Biochemist: The target is a response regulator transcription factor from Planctomycetota.

Target sequence: MTMLSDESCGDGSATGPAGLGQAPMLLDQRQWRYLSKRYDLTPREVQIAELVCQGLRHGSIAGSLRIQPGTVKTHIRNIYRKVKVRNKMNLLLRFVSEAREAPGDSMRS

Starting minibinder: DDDDEDEEFERLLLRMIRATQRWLRRNPPRLLRIAAELLSRLAIIAMNDKYDIKQRYRSRRARRRRRRAFRRLAREFYDALQQFIRLFRRV

The predicted pose of the binder on its target:
Amino acid sequence: MTMLSDESCGDGSATGPAGLGQAPMLLDQRQWRYLSKRYDLTPREVQIAELVCQGLRHGSIAGSLRIQPGTVKTHIRNIYRKVKVRNKMNLLLRFVSEAREAPGDSMRS
Amino acid sequence: DDDDEDEEFERLLLRMIRATQRWLRRNPPRLLRIAAELLSRLAIIAMNDKYDIKQRYRSRRARRRRRRAFRRLAREFYDALQQFIRLFRRV
Repeated sequence: MTMLSDESCGDGSATGPAGLGQAPMLLDQRQWRYLSKRYDLTPREVQIAELVCQGLRHGSIAGSLRIQPGTVKTHIRNIYRKVKVRNKMNLLLRFVSEAREAPGDSMRS
Repeated sequence: DDDDEDEEFERLLLRMIRATQRWLRRNPPRLLRIAAELLSRLAIIAMNDKYDIKQRYRSRRARRRRRRAFRRLAREFYDALQQFIRLFRRV
């Protein structure tokens, strides 16, 4: 730990939003492709999983994707079954844990 | 009345977040930036879910359902924070 925190305002970098809206940069596109293959997620399930991990509830997801809320609910249940989790926070924790165990930076060249 | 319940529940979630932040400071992991970002995201999810519960069950008639949903969210958040701690605790 350096005693000289000259870069004191480094925490002010919260202005770097991710791709779709205000998504935090916890998982990148490479990691999402890895997770999609790992858990056999369909393209629609990946879209929904990304939004769930951002904290959107199924009603907001339904509006964003222009589908019925009941359809979102069904997809979410399928995602939970495939990933073997019970809620949004467990889903996010599982994805981060799995992405950290993926092979190094060049796991897919 | 409903505002008081919302404030109490928000204070509960904030206490859990602050306790977890204190743990991170006392036990900094190697990937502190990743851990901090993940904790922030978990907190955002919990707060967004709290807002949604409040909006979905706004009526006085739905008060019992709202309280039950808040308690379930608190349990899920607590469990998630325990998993977070396990993920970054040195074995």

Structural biologist: Every structure and effect we discuss is a computed prediction, not a measurement.

Biochemist: What does R41->E/L42->M/N48->Y in the binder do to the strength of the complex?

Structural biologist: It is predicted to weaken it greatly. Binder R41, on helix 2, originally hydrogen-bonds to the backbone of target P24 and C53. Binder L42 sits against target M89, L92 and L93, while N48 grazes target G55. The variant cannot be placed reliably, so no single mutation takes the blame.

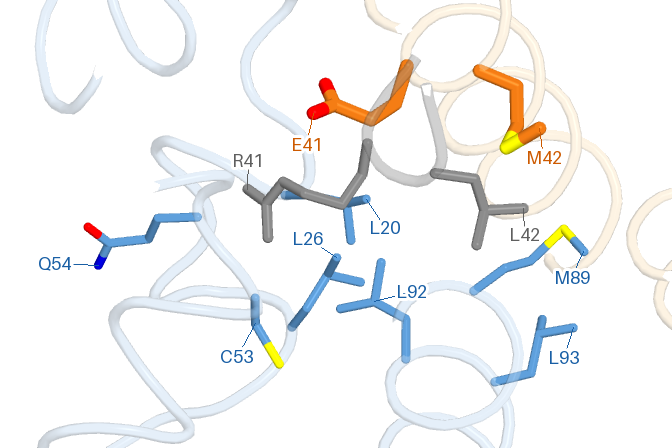
R41->E and L42->M near target C53, M89 and L92, with old side chains gray, new ones orange and target residues blue. Each close-up shows one of several predicted models, with close polar atoms joined by dashes; the text follows the consensus of the predictions, so the two can differ.

Biochemist: I'd guess I44->R binds about as well as the starting design. True or false?

Structural biologist: False; predicted binding improves, and this becomes the template for further mutations. The isoleucine has no lasting contact, whereas arginine hydrogen-bonds to the backbone of target Q54 and rests on G55. The binder shifts, and its E76 leaves target N87. Arginine's reach and hydrogen-bond donors probably suit this exposed backbone.

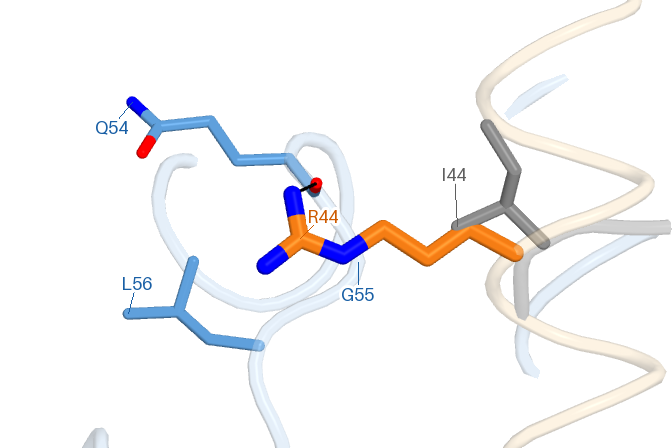
I44->R beside target Q54, G55 and L56.

Biochemist: With A80->M, would the complex be more or less stable?

Structural biologist: Much less stable, by prediction. Binder A80, on helix 3, lies against target M89. There may be no room for methionine, though the variant gives no dependable structure to confirm that.

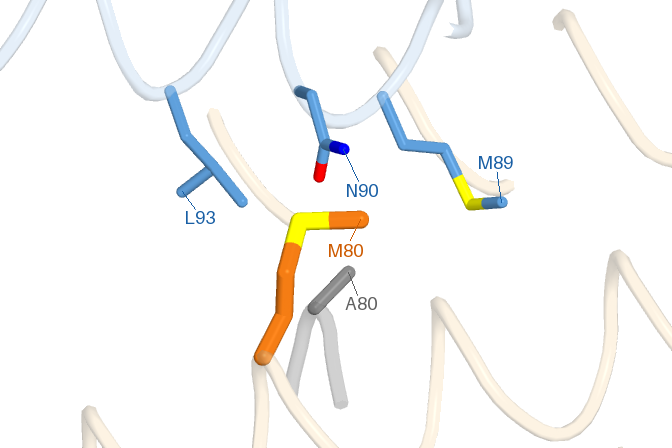
A80->M overlaid on the earlier pose, near target M89, N90 and L93.

Biochemist: Would L42->N/L73->F/F84->L make the binder better?

Structural biologist: Probably not; predicted binding is far worse, and the binder sits differently. Its N42 hydrogen-bonds to target K88 and keeps M89 but loses L92 and L93. Binder F73 now meets target K88 and M89, and binder L84 meets target L93. I suspect these gains cannot offset a polar amide facing a greasy patch.

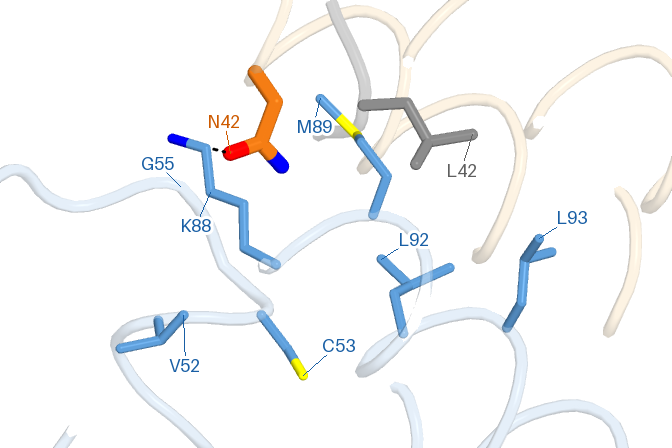
L42->N among target K88, M89, L92 and L93.

Biochemist: How does R41->K affect the strength of the complex?

Structural biologist: It weakens it sharply in the prediction. Arginine lies against target L26 and Q54 and bonds to the C53 backbone; lysine holds no stable contact. The binder shifts, and its R44 loses the bond to target Q54. Positive charge alone seems insufficient without arginine's flat guanidinium group.

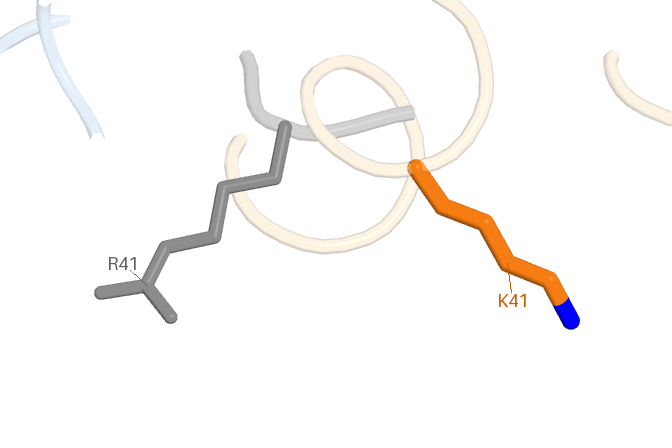
R41->K, with the old binder superimposed on the new pose.

Biochemist: Q21->E/P28->E/L42->F and the template bind about equally. True or false?

Structural biologist: False; the variant's computed binding is far worse. Binder positions 21 and 28 have little or no contact either way. Phenylalanine meets target M89, L92 and L93, as leucine does, but the binder moves. The ring may fit poorly, though the contacts don't settle the cause.

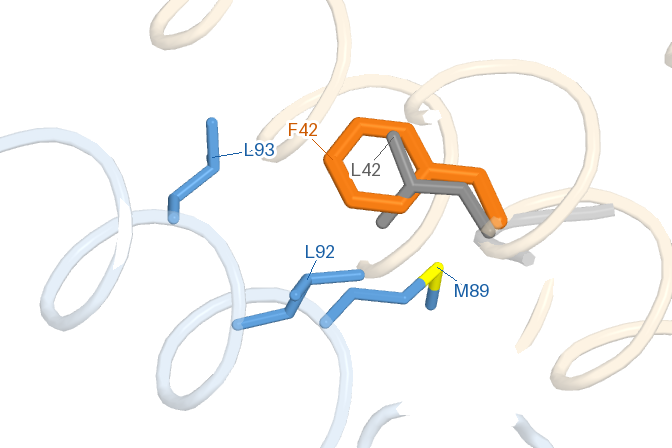
L42->F against target M89, L92 and L93.

Biochemist: If L31->A/D52->S/E76->H went in, would stability rise or fall?

Structural biologist: It is expected to fall steeply, and no reliable arrangement emerges. Binder L31 and E76 only brush the template's partner, but D52 forms a salt bridge with target R57. Serine cannot supply that charge, which may matter, although this round doesn't isolate it.

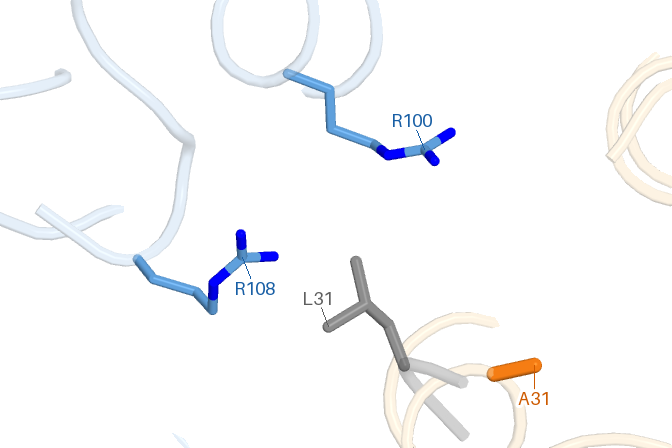
L31->A overlaid on the earlier pose, near target R100 and R108.

Biochemist: Would R25->A/R41->M/L73->A improve the binder?

Structural biologist: Probably not; modelled binding is worse, with a shifted pose. The alanines remove only marginal contacts. Methionine at 41 keeps target Q54 but loses L26 and the C53 hydrogen bond, which its side chain cannot donate. That is my likeliest explanation.

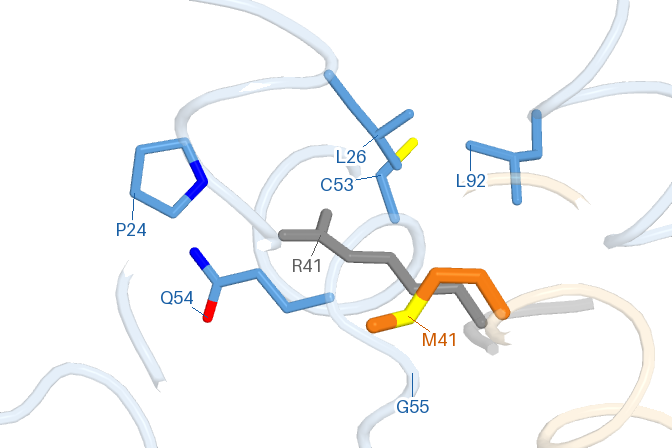
R41->M near target L26, C53 and Q54.

Biochemist: What does N48->Y alone do to the complex?

Structural biologist: It greatly weakens predicted binding. In this template, binder N48 hydrogen-bonds to the backbone of target G55 and leans on R57. The variant has no trustworthy placement; perhaps a bulky ring cannot fit where the small amide does.

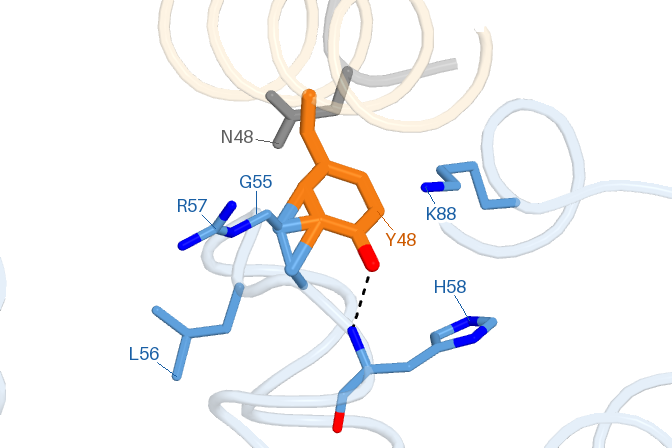
N48->Y beside target G55, L56 and R57.

Biochemist: Suppose I claim Q21->K/E37->D/Q83->R binds about like the template. Is that true?

Structural biologist: No, it is predicted to bind far worse. Binder Q21 hardly engages, but E37 rests on target L26, and Q83 on target L93. Shortening one or adding charge to the other could disturb that packing, but without a credible structure the cause stays open.

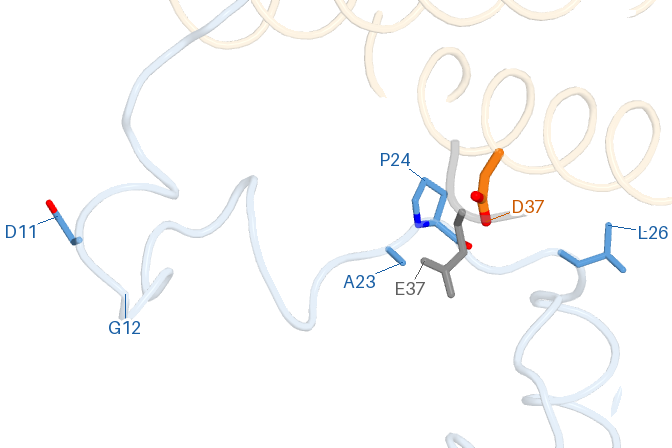
E37->D near target A23, P24 and L26.

Biochemist: Would N48->K leave the complex more or less stable?

Structural biologist: Less stable, as modelled. Lysine only skims target G55, giving up the backbone bond and the R57 contact. As the binder shifts, its L42 loses target L92 and its R44 loses the bond to target Q54. Repulsion from target R57 may contribute.

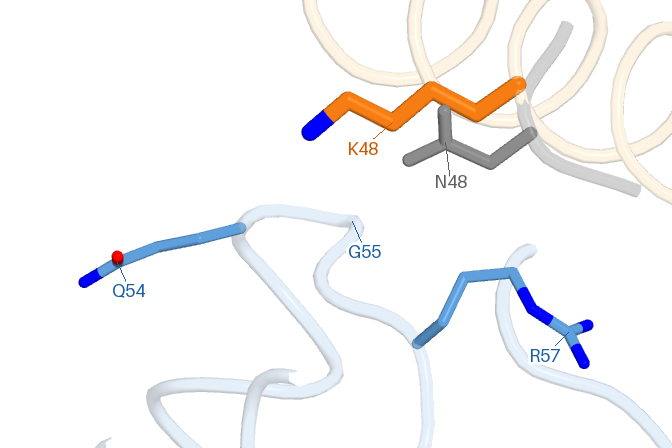
N48->K beside target Q54, G55 and R57.

Biochemist: Does R44->E/I45->Y/F84->R make a better binder?

Structural biologist: Probably not; it is far worse in the prediction, with no convincing bound position. Glutamate cannot donate R44's hydrogen bond to target Q54, and tyrosine may crowd target K88 and M89, where binder I45 sits. Binder F84 only grazes target L93. Their effects can't be separated.

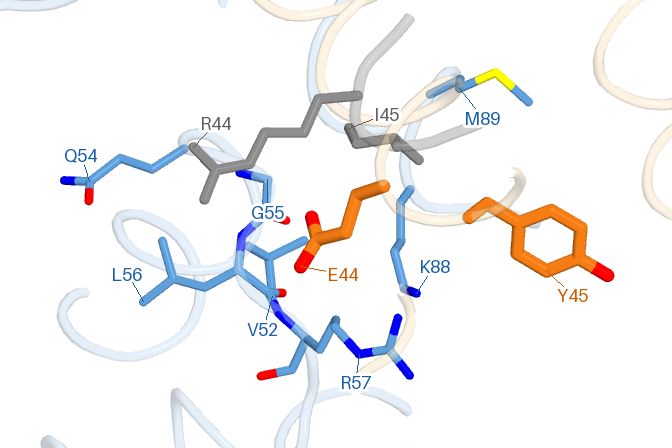
I45->Y and R44->E overlaid on the earlier pose, near target Q54, K88 and M89.

Biochemist: What happens to binding strength with A46->F?

Structural biologist: It is predicted to drop. Alanine lightly touches target M89, and phenylalanine finds no consistent partner. Binder E76 and L87 actually gain contacts, with target N87 and V96 respectively, so the contacts don't explain the loss.

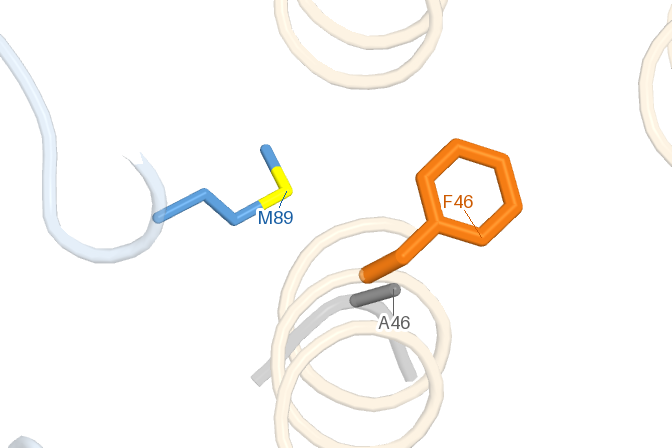
A46->F near target M89.

Biochemist: True or false: I34->E/D49->E/V91->Q and the template bind about equally?

Structural biologist: False; predicted binding is better, and this becomes the template. The binder shifts, and its E34 settles against target L26, which isoleucine only brushes. Binder E49 keeps the salt bridge to target K88, and Q91 just reaches target R100. The longer acid at 49 may pair more comfortably, but any of the three could be responsible.

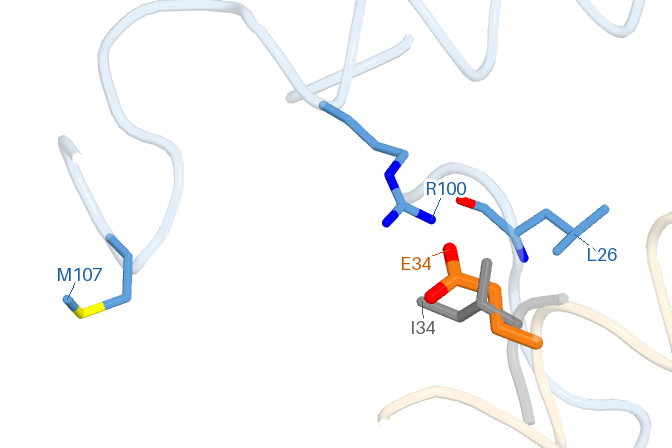
I34->E near target L26, R100 and M107.

Biochemist: Is the complex more or less stable with F77->K?

Structural biologist: Less stable, by prediction. Both side chains contact target M89, and the variant even gains contacts elsewhere, with target N90 and V96. An aromatic ring is probably a better neighbor for methionine than a charged lysine is.

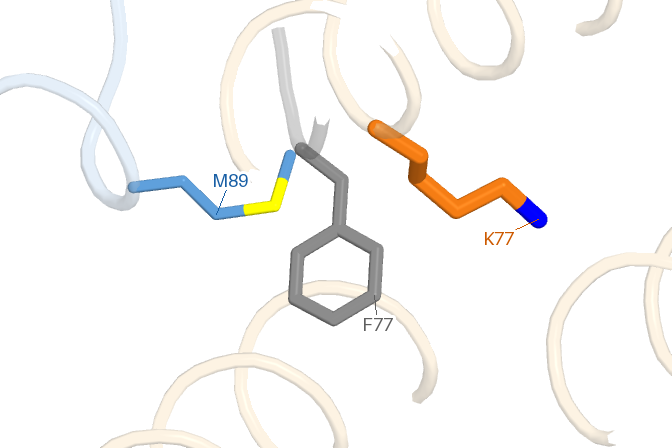
F77->K beside target M89, with the old binder superimposed on the new pose.

Biochemist: Would L73->E help the binder?

Structural biologist: Probably not; computed binding is about unchanged, so the template stays. Leucine scarcely reaches target M89, and glutamate makes no lasting contact, suggesting a peripheral position. Elsewhere, binder R41 gains target L92 while binder Y51 loses target R57.

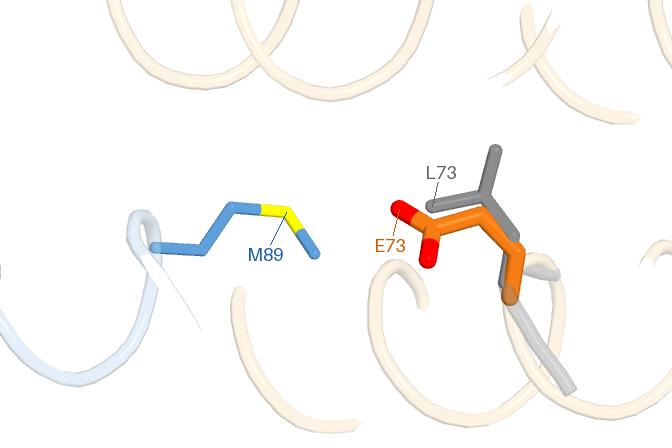
L73->E near target M89.

Biochemist: What does E37->I/N48->E/A80->T do to the complex's strength?

Structural biologist: It is predicted to weaken it greatly. Binder I37 keeps target P24 but loses L26, while binder T80 adds target L93. Binder E48 trades the backbone bond to target G55 for a salt bridge with R57. Meanwhile, binder R44 loses target G55, and E49 its bridge to target K88. The new charge pair apparently cannot cover those losses.

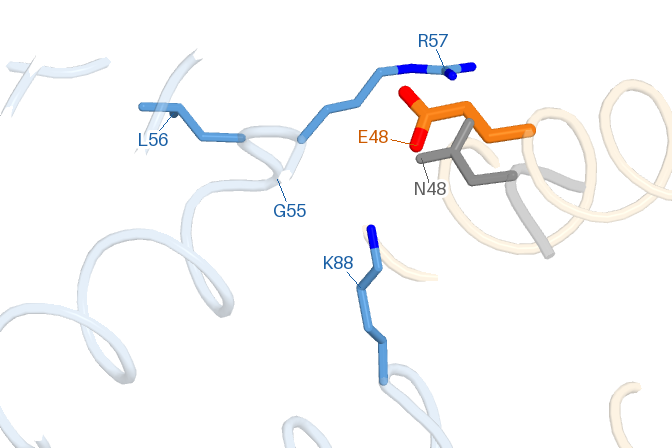
N48->E near target G55, R57 and K88.

Biochemist: E37->K/R41->E/F88->V binds about as well as the template. True or false?

Structural biologist: False; it is expected to bind worse. Binder K37 and E41 retain only target L26, losing P24, Q54 and the C53 bond between them. Binder V88 loses a faint touch on target R100, and R44 leaves target G55. New polar links to target N90 and E101 don't appear to compensate.

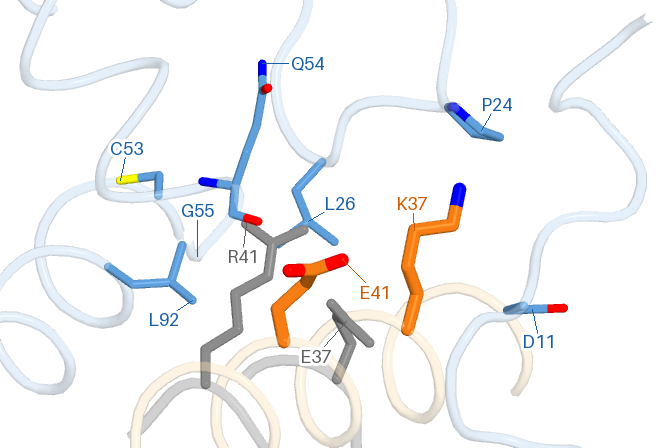
R41->E and E37->K near target P24, L26, C53 and Q54.

Biochemist: Which design comes out best overall?

Structural biologist: The one carrying I34->E/I44->R/D49->E/V91->Q. Its predicted binding is far better than the starting design's, and its interface is modelled with confidence.

Final sequence: DDDDEDEEFERLLLRMIRATQRWLRRNPPRLLREAAELLSRLARIAMNEKYDIKQRYRSRRARRRRRRAFRRLAREFYDALQQFIRLFRRQ

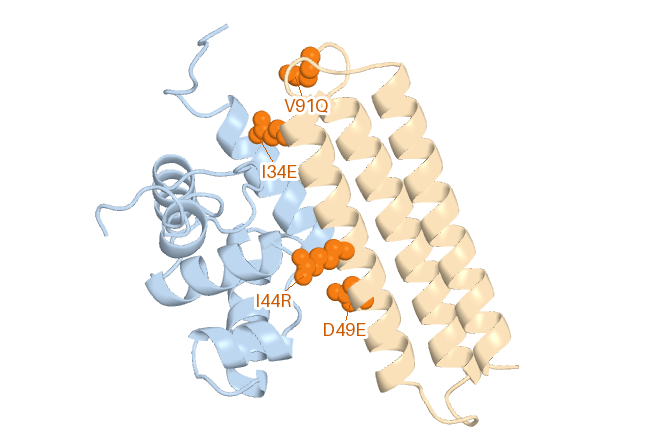
The whole final complex, with the target pale blue, the binder pale orange and side chains that differ from the start as orange spheres.

Biochemist: So what does this target want from a binder?

Structural biologist: The predictions favor close-fitting hydrophobic side chains over target M89, L92, L93 and V96: binder L38, L42 and I45 on helix 2, with aromatic F77 and small A80 on helix 3. They also favor hydrogen-bond donors facing the target backbone, with binder R41 bonding to target C53 and N48 to target G55. Arginine helps at binder 44 too, though in the final design it simply rests on target G55. Around these, binder E49 pairs with target K88, and binder E34 and E37 cover target L26.

They argue against replacing binder R41 or N48, adding bulk at 46 or 80, or putting lysine at 77. Leucine looks safest at 42, although its replacements all come with other mutations.